# Designing a minibinder for an Actinomycetota STAS domain-containing protein

Target: MTSPVRACTSEPNGLDVAVQEDIVVLTLRGHLDAAVGDAVAAATEQAVTQQARRLDIDLREVSSFTVEGAAALRTCRSRAAGLREGLHYRTGRGPGRNALLAAYPPAAPEG

Starting binder: NSNESHDERVDRKMDELLNRFVRLFDRAESIQAAIKSSKSSKEKRRLKRKLRRVYIQMQRIMARLAKLVAQ

All structures and binding outcomes here are computed, not measured.

## The middle of the binder's first helix

The first mutant is D15->Q + L18->Y. Binder D15 forms a salt bridge with target R90 and hydrogen bonds with T91, while L18 rests against target T91, R97 and L101. After these changes, the binder is predicted to hold on far more loosely than the starting design, which remains the current lead. No reliable pose emerges, so any explanation is a guess: glutamine gives up the charge, and tyrosine may be too bulky.

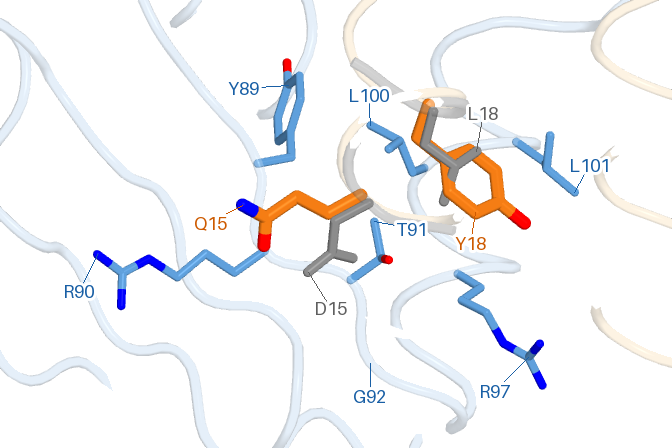
D15->Q + L18->Y near target R90, T91, R97 and L101, with old side chains in gray, new ones in orange and target residues in blue. Here and below, any dashes link polar atoms that lie close in one sampled model; the text follows the consensus of the predictions, so the two can differ.

Next is V10->I + L18->M. Binder V10 only grazes target R93, and L18 lies against target T91, R97 and L101. Predicted binding gets better, and this becomes the current lead. I10 leans on target R93, M18 meets target R97, L100 and L101, and binder D15 gains a hydrogen bond to the target's G92 backbone. Longer nonpolar side chains probably fill the space better, though neither change can take the credit alone.

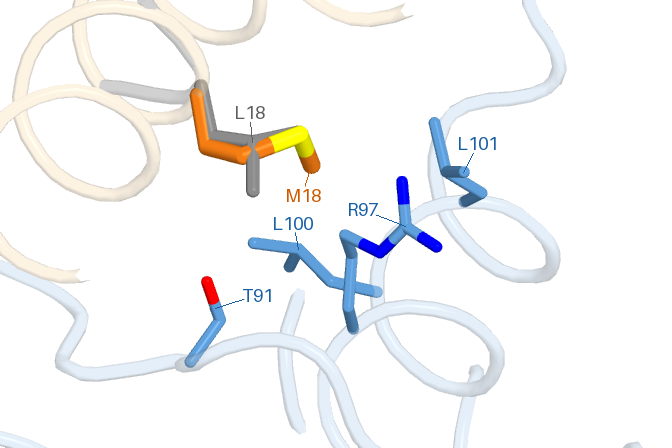
L18->M beside target T91, R97, L100 and L101.

In N19->T + M62->Q, binder N19 starts out hydrogen-bonded to target H88 and the Y89 backbone, and M62, on the second helix, covers target L101 and P106. This variant is predicted to be a much weaker binder than the current lead. It has no dependable pose to inspect, but a polar glutamine plausibly suits that greasy patch poorly.

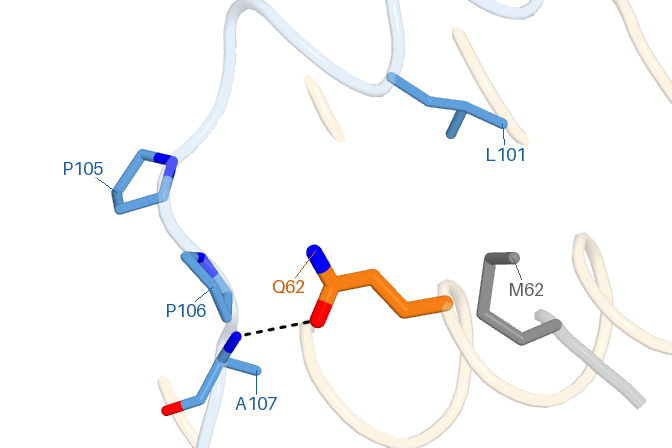
M62->Q near target L101, P105, P106 and A107.

## Around target R77 and Y104

R23->L + Q32->D alters two peripheral binder residues, which merely brush target R77 and P109, respectively. The pair makes for a much worse binder in the model. L23 settles against target R77, and D32 has no lasting contact. These contacts do not explain so large a drop.

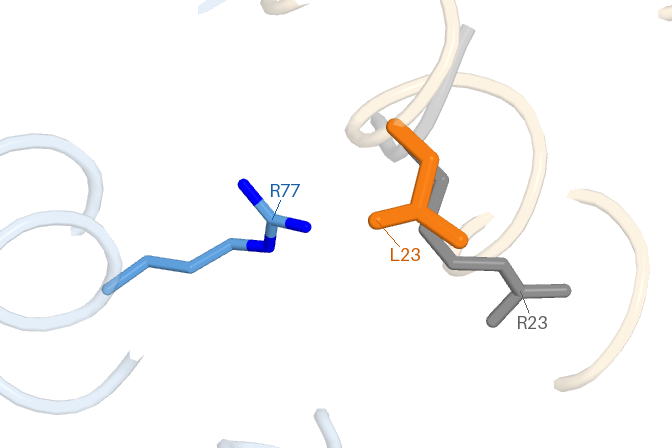
R23->L beside target R77.

D7->I + V22->L replaces binder D7, salt-bridged to target R93, and V22, nestled among target R77, Y89, L100 and Y104. The mutant is expected to hold on far more loosely than the current lead. I7 touches target R93 without pairing charges, and L22 keeps only target Y89 and Y104. The lost salt bridge, a poor leucine fit or both may be responsible.

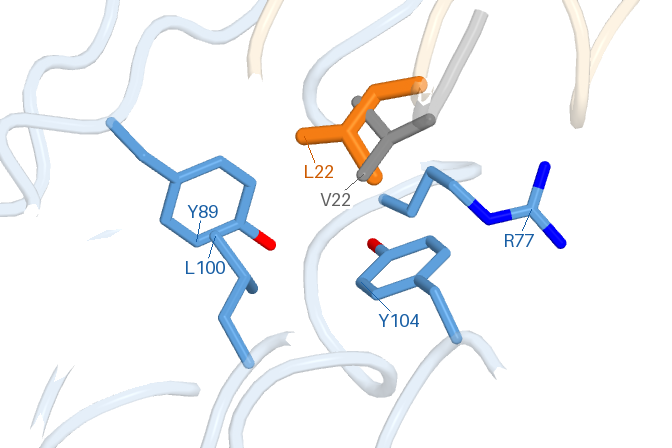
V22->L among target R77, Y89, L100 and Y104.

Now take F25->Q + Y55->L. Binder F25 spans target R74, Y104 and P105, and Y55 lies on target A108 and P109. Computed binding gets much worse. Q25 retains only target Y104, L55 meets target A107 and P109, and binder M62 loses target P106. Aromatic rings offer broad surfaces for prolines and other rings to rest on, which these replacements probably cannot match.

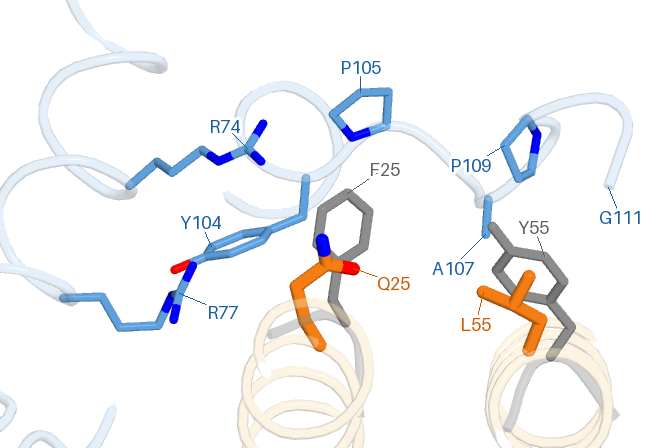
F25->Q + Y55->L with target R74, Y104, P105, A107 and P109.

## From the R93 loop to the Y104 loop

I10->A + D11->M changes two binder residues facing target R93: I10 leans on it and D11 pairs with its charge. This variant is predicted to bind about as well as the current lead, and is set aside. A10 scarcely reaches the target, while M11 lies against target G92 and R93. New packing may offset the losses, and this salt bridge appears replaceable.

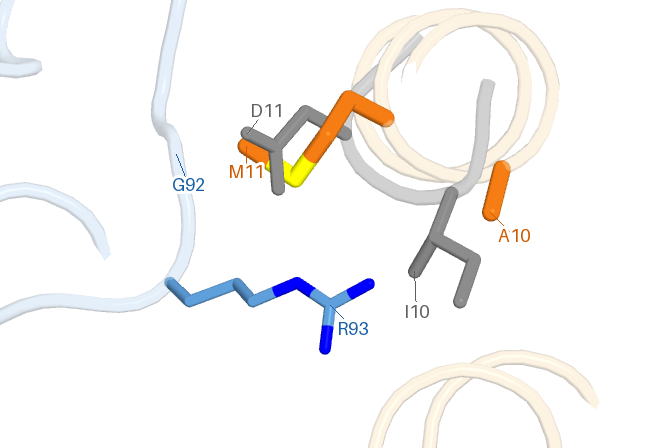
I10->A + D11->M beside target G92 and R93.

In V22->I + V69->T, binder V22 sits among target R77, Y89, L100 and Y104, and V69 skims target R97. The model gives an essentially unchanged binder, so the current lead stands. I22 keeps all four neighbors, and T69 hydrogen-bonds to target R97. Isoleucine branches at the beta carbon, as valine does, which may preserve the fit.

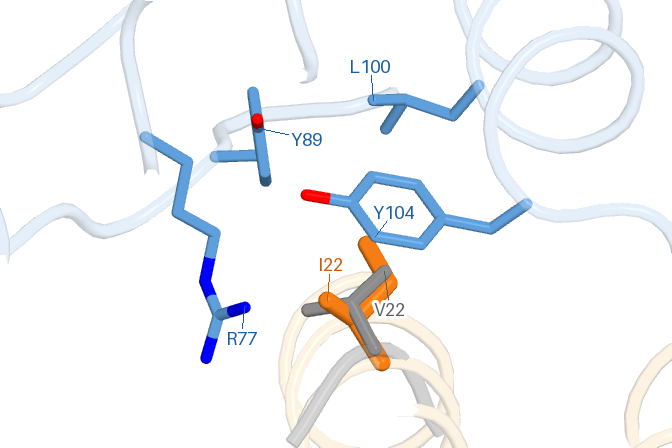
V22->I among target R77, Y89, L100 and Y104.

D7->E + F25->L alters binder D7, salt-bridged to target R93, and F25, lying across target R74, Y104 and P105. The binder's predicted hold becomes far looser than the current lead's. E7 keeps the salt bridge, but L25 touches only target Y104, and binder F21 loses target P106. The missing ring is the likelier cause, suggesting that greasiness alone is not enough at position 25.

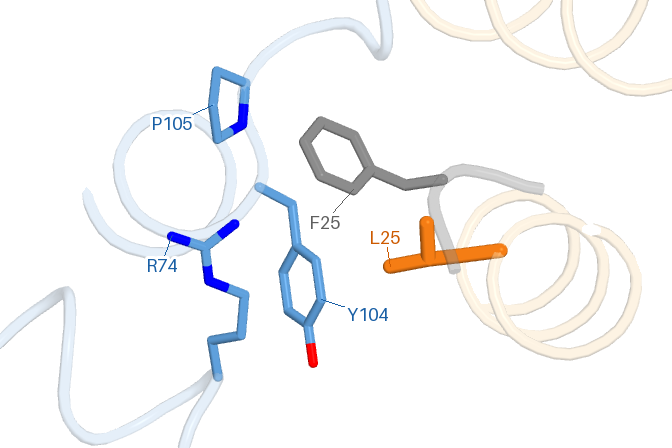
F25->L beside target R74, Y104 and P105.

The next mutant is M14->F + D15->W. Binder M14 rests on target R93 and R97, while D15 pairs with target R90 and hydrogen-bonds to T91 and G92. Modelled binding gets much worse. The pose shifts, with F14 against target T91, R97 and L100, and W15 against target H88 and Y89. The aspartate's polar bonds vanish, as does binder D11's salt bridge to target R93. Two large rings probably cannot fit the original arrangement.

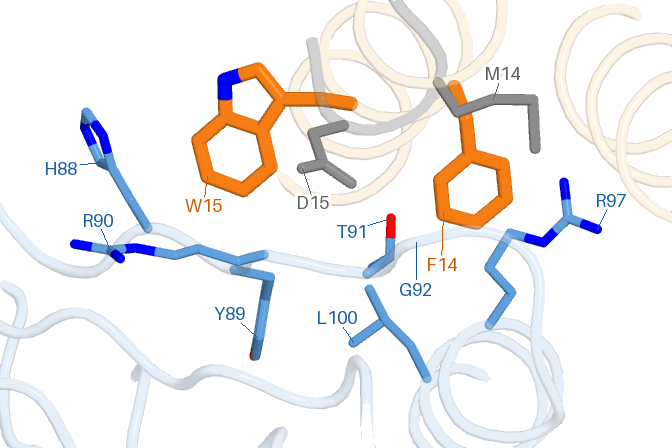
M14->F + D15->W near target H88, Y89, R90, T91, R97 and L100.

In M14->I + F21->Q, binder M14 begins against target R93 and R97, and F21 against target Y104 and P106. This variant is predicted to be a stronger binder and becomes the current lead. I14 keeps target R93, and Q21 hydrogen-bonds to the target's Y104 backbone. Binder M58 now covers target P106, and Y55 reaches target A107. Glutamine may satisfy an exposed backbone group while letting the second helix close in, though its effect cannot be separated from that of I14.

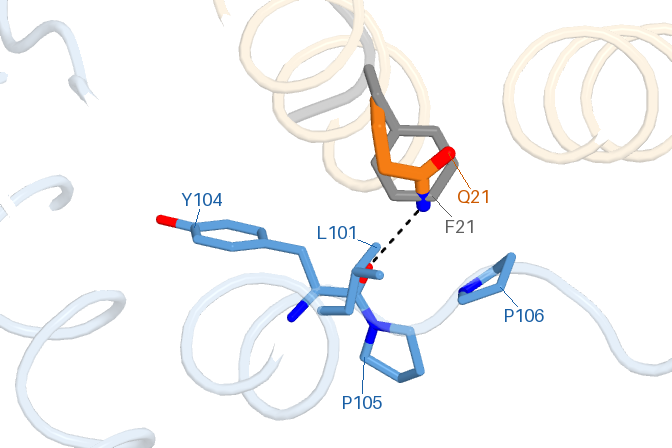
F21->Q beside target L101, Y104, P105 and P106.

## Along the target's H88 to R90 strand

M18->L + N19->D restores the binder's original leucine and adds a charge next door. M18 touches target T91, R97, L100 and L101, and N19 hydrogen-bonds to the target's Y89 backbone. The result is an equivalent binder in the model, and the current lead stays. L18 keeps the same neighbors, while D19 makes no stable contact. Leucine seems to serve much as methionine does, and the asparagine's hydrogen bond looks dispensable here.

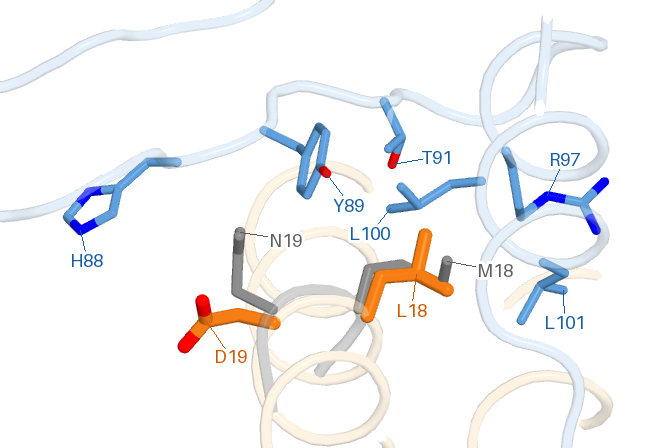
M18->L + N19->D near target Y89, T91, R97, L100 and L101.

D15->S + Q71->E changes binder D15, bonded to target R90, T91 and G92, and the terminal Q71, which hardly touches target R93. The mutant is predicted to hold on more loosely than the current lead. S15 keeps just the hydrogen bond to the target's T91 backbone, E71 stays marginal, and binder Q21 loses its bond to target Y104. Losing the carboxylate that faced target R90 is the likely cost.

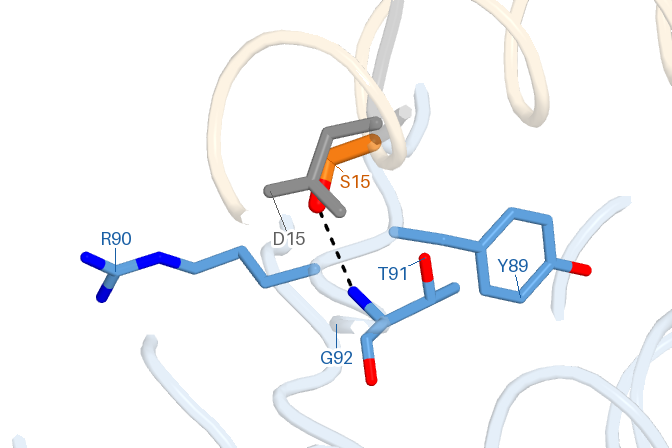
D15->S beside target Y89, R90, T91 and G92.

## Between target Y89 and Y104

Consider M18->T + V22->L. Binder M18 lies against target T91, R97, L100 and L101, and V22 against target R77, Y89, L100 and Y104. Predicted binding gets much worse. L22 keeps those neighbors, but T18 trades its packing for a hydrogen bond to target R97, and binder Q21, M58 and M62 all lose contacts. Threonine is probably too short and polar for the target's leucines, and L22 may contribute too.

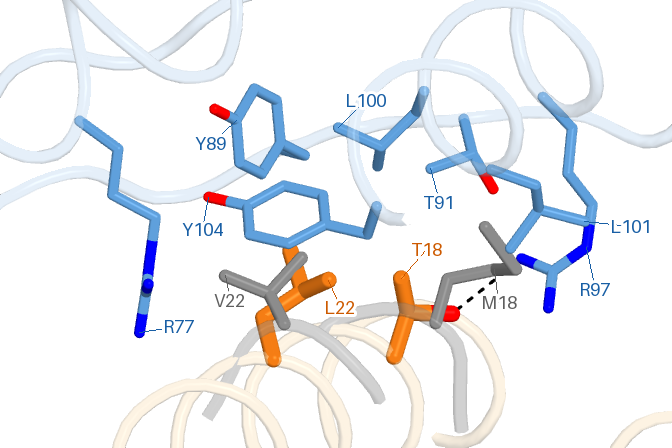
M18->T + V22->L among target R77, Y89, R97, L100, L101 and Y104.

I10->T + V22->S puts hydroxyls where binder I10 meets target R93 and V22 meets target R77, Y89, L100 and Y104. This variant is expected to be a far weaker binder than the current lead. T10 only grazes target R93 and R97. S22 hydrogen-bonds to target R77 but lets go of Y89 and L100. Since alanine was tolerated at position 10, albeit alongside M11, an underfilled hollow at position 22 is the likelier explanation.

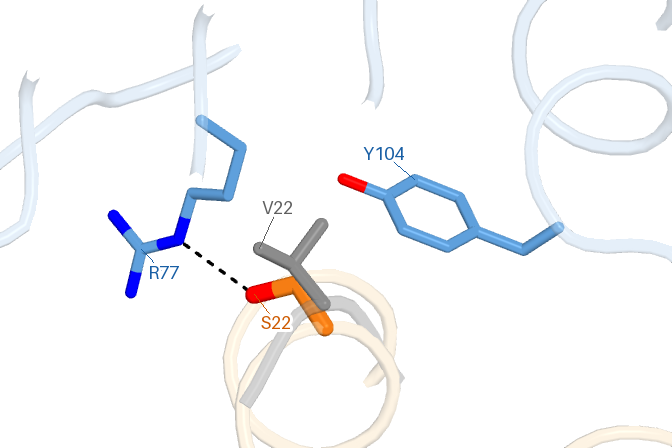
V22->S beside target R77 and Y104, with the old binder laid onto the new pose.

In F25->Y + R52->L, binder F25 covers target R74, Y104 and P105, while R52 just brushes target E110. Together they leave computed binding about level, and neither is kept. Y25 loses target R74 but retains Y104 and P105, and L52 meets target P109. Glutamine and leucine at position 25 both lost P105, so a ring spanning the target's tyrosine and proline may be what matters.

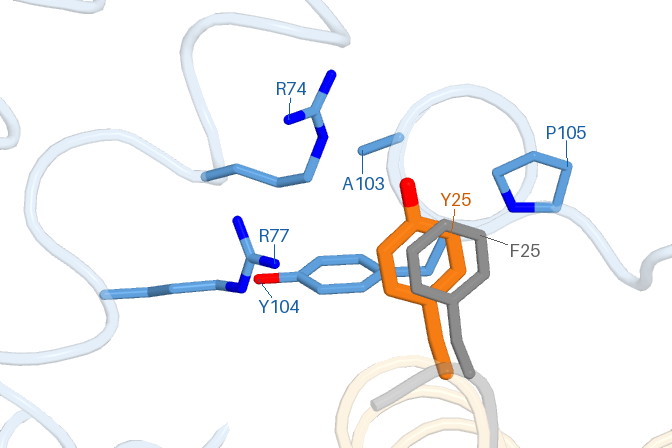
F25->Y beside target R74, R77, Y104 and P105.

N19->F + V22->M replaces binder N19, hydrogen-bonded to the target's Y89 backbone, and V22, lodged among target R77, Y89, L100 and Y104. The predicted hold is far looser than the current lead's. F19 scarcely meets target H88. M22 keeps valine's neighbors, but binder D15 and Q21 lose hydrogen bonds to target G92 and Y104, and M58 leaves target P106. The added bulk may nudge the helix out of place.

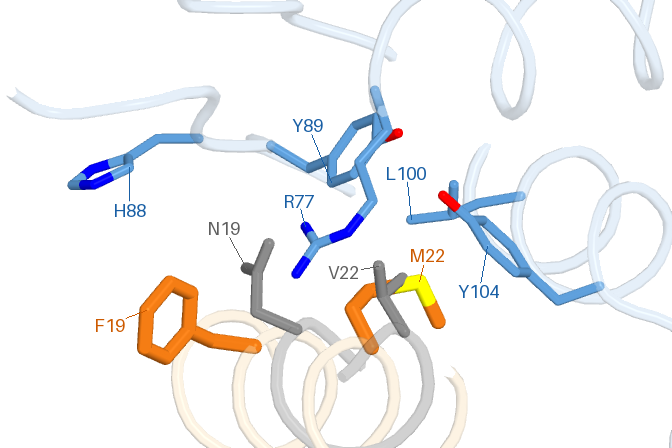
N19->F + V22->M near target R77, H88, Y89, L100 and Y104.

## What this target wants from a binder

The best design overall carries V10->I + M14->I + L18->M + F21->Q. It has a confidently modelled interface and is predicted to bind better than the starting design.

Final binder: NSNESHDERIDRKIDELMNRQVRLFDRAESIQAAIKSSKSSKEKRRLKRKLRRVYIQMQRIMARLAKLVAQ

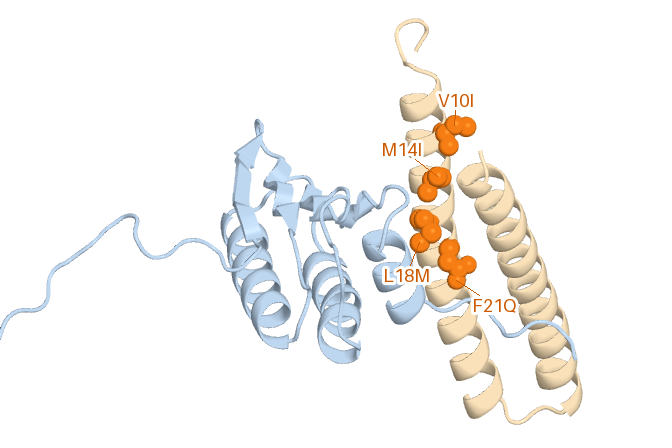
The final complex, with the target in pale blue, the binder in pale orange and side chains that differ from the start as orange spheres.

Every mutant paired two changes, so preferences at single positions are inferences. At the binder's core, the predictions favor methionine or leucine at 18 against target L100 and L101, valine or isoleucine at 22 between target Y89 and Y104, and phenylalanine or tyrosine at 25 over target Y104 and P105.

Around that core, they favor aspartate at binder position 15 for target R90 and T91, and isoleucines at 10 and 14 against target R93. They also favor glutamine at 21 for the target's Y104 backbone, with binder M58 and M62 covering target P106. Binder D7, D26 and E29 pair with target R93, R77 and R74, respectively, though their individual worth is unresolved.

The model disfavors mutants that remove the charge at binder position 15 or the ring at 25, put tyrosine or threonine at 18, or put leucine, methionine or serine at 22. A new hydrogen bond does not appear to make up for lost packing at 18 or 22.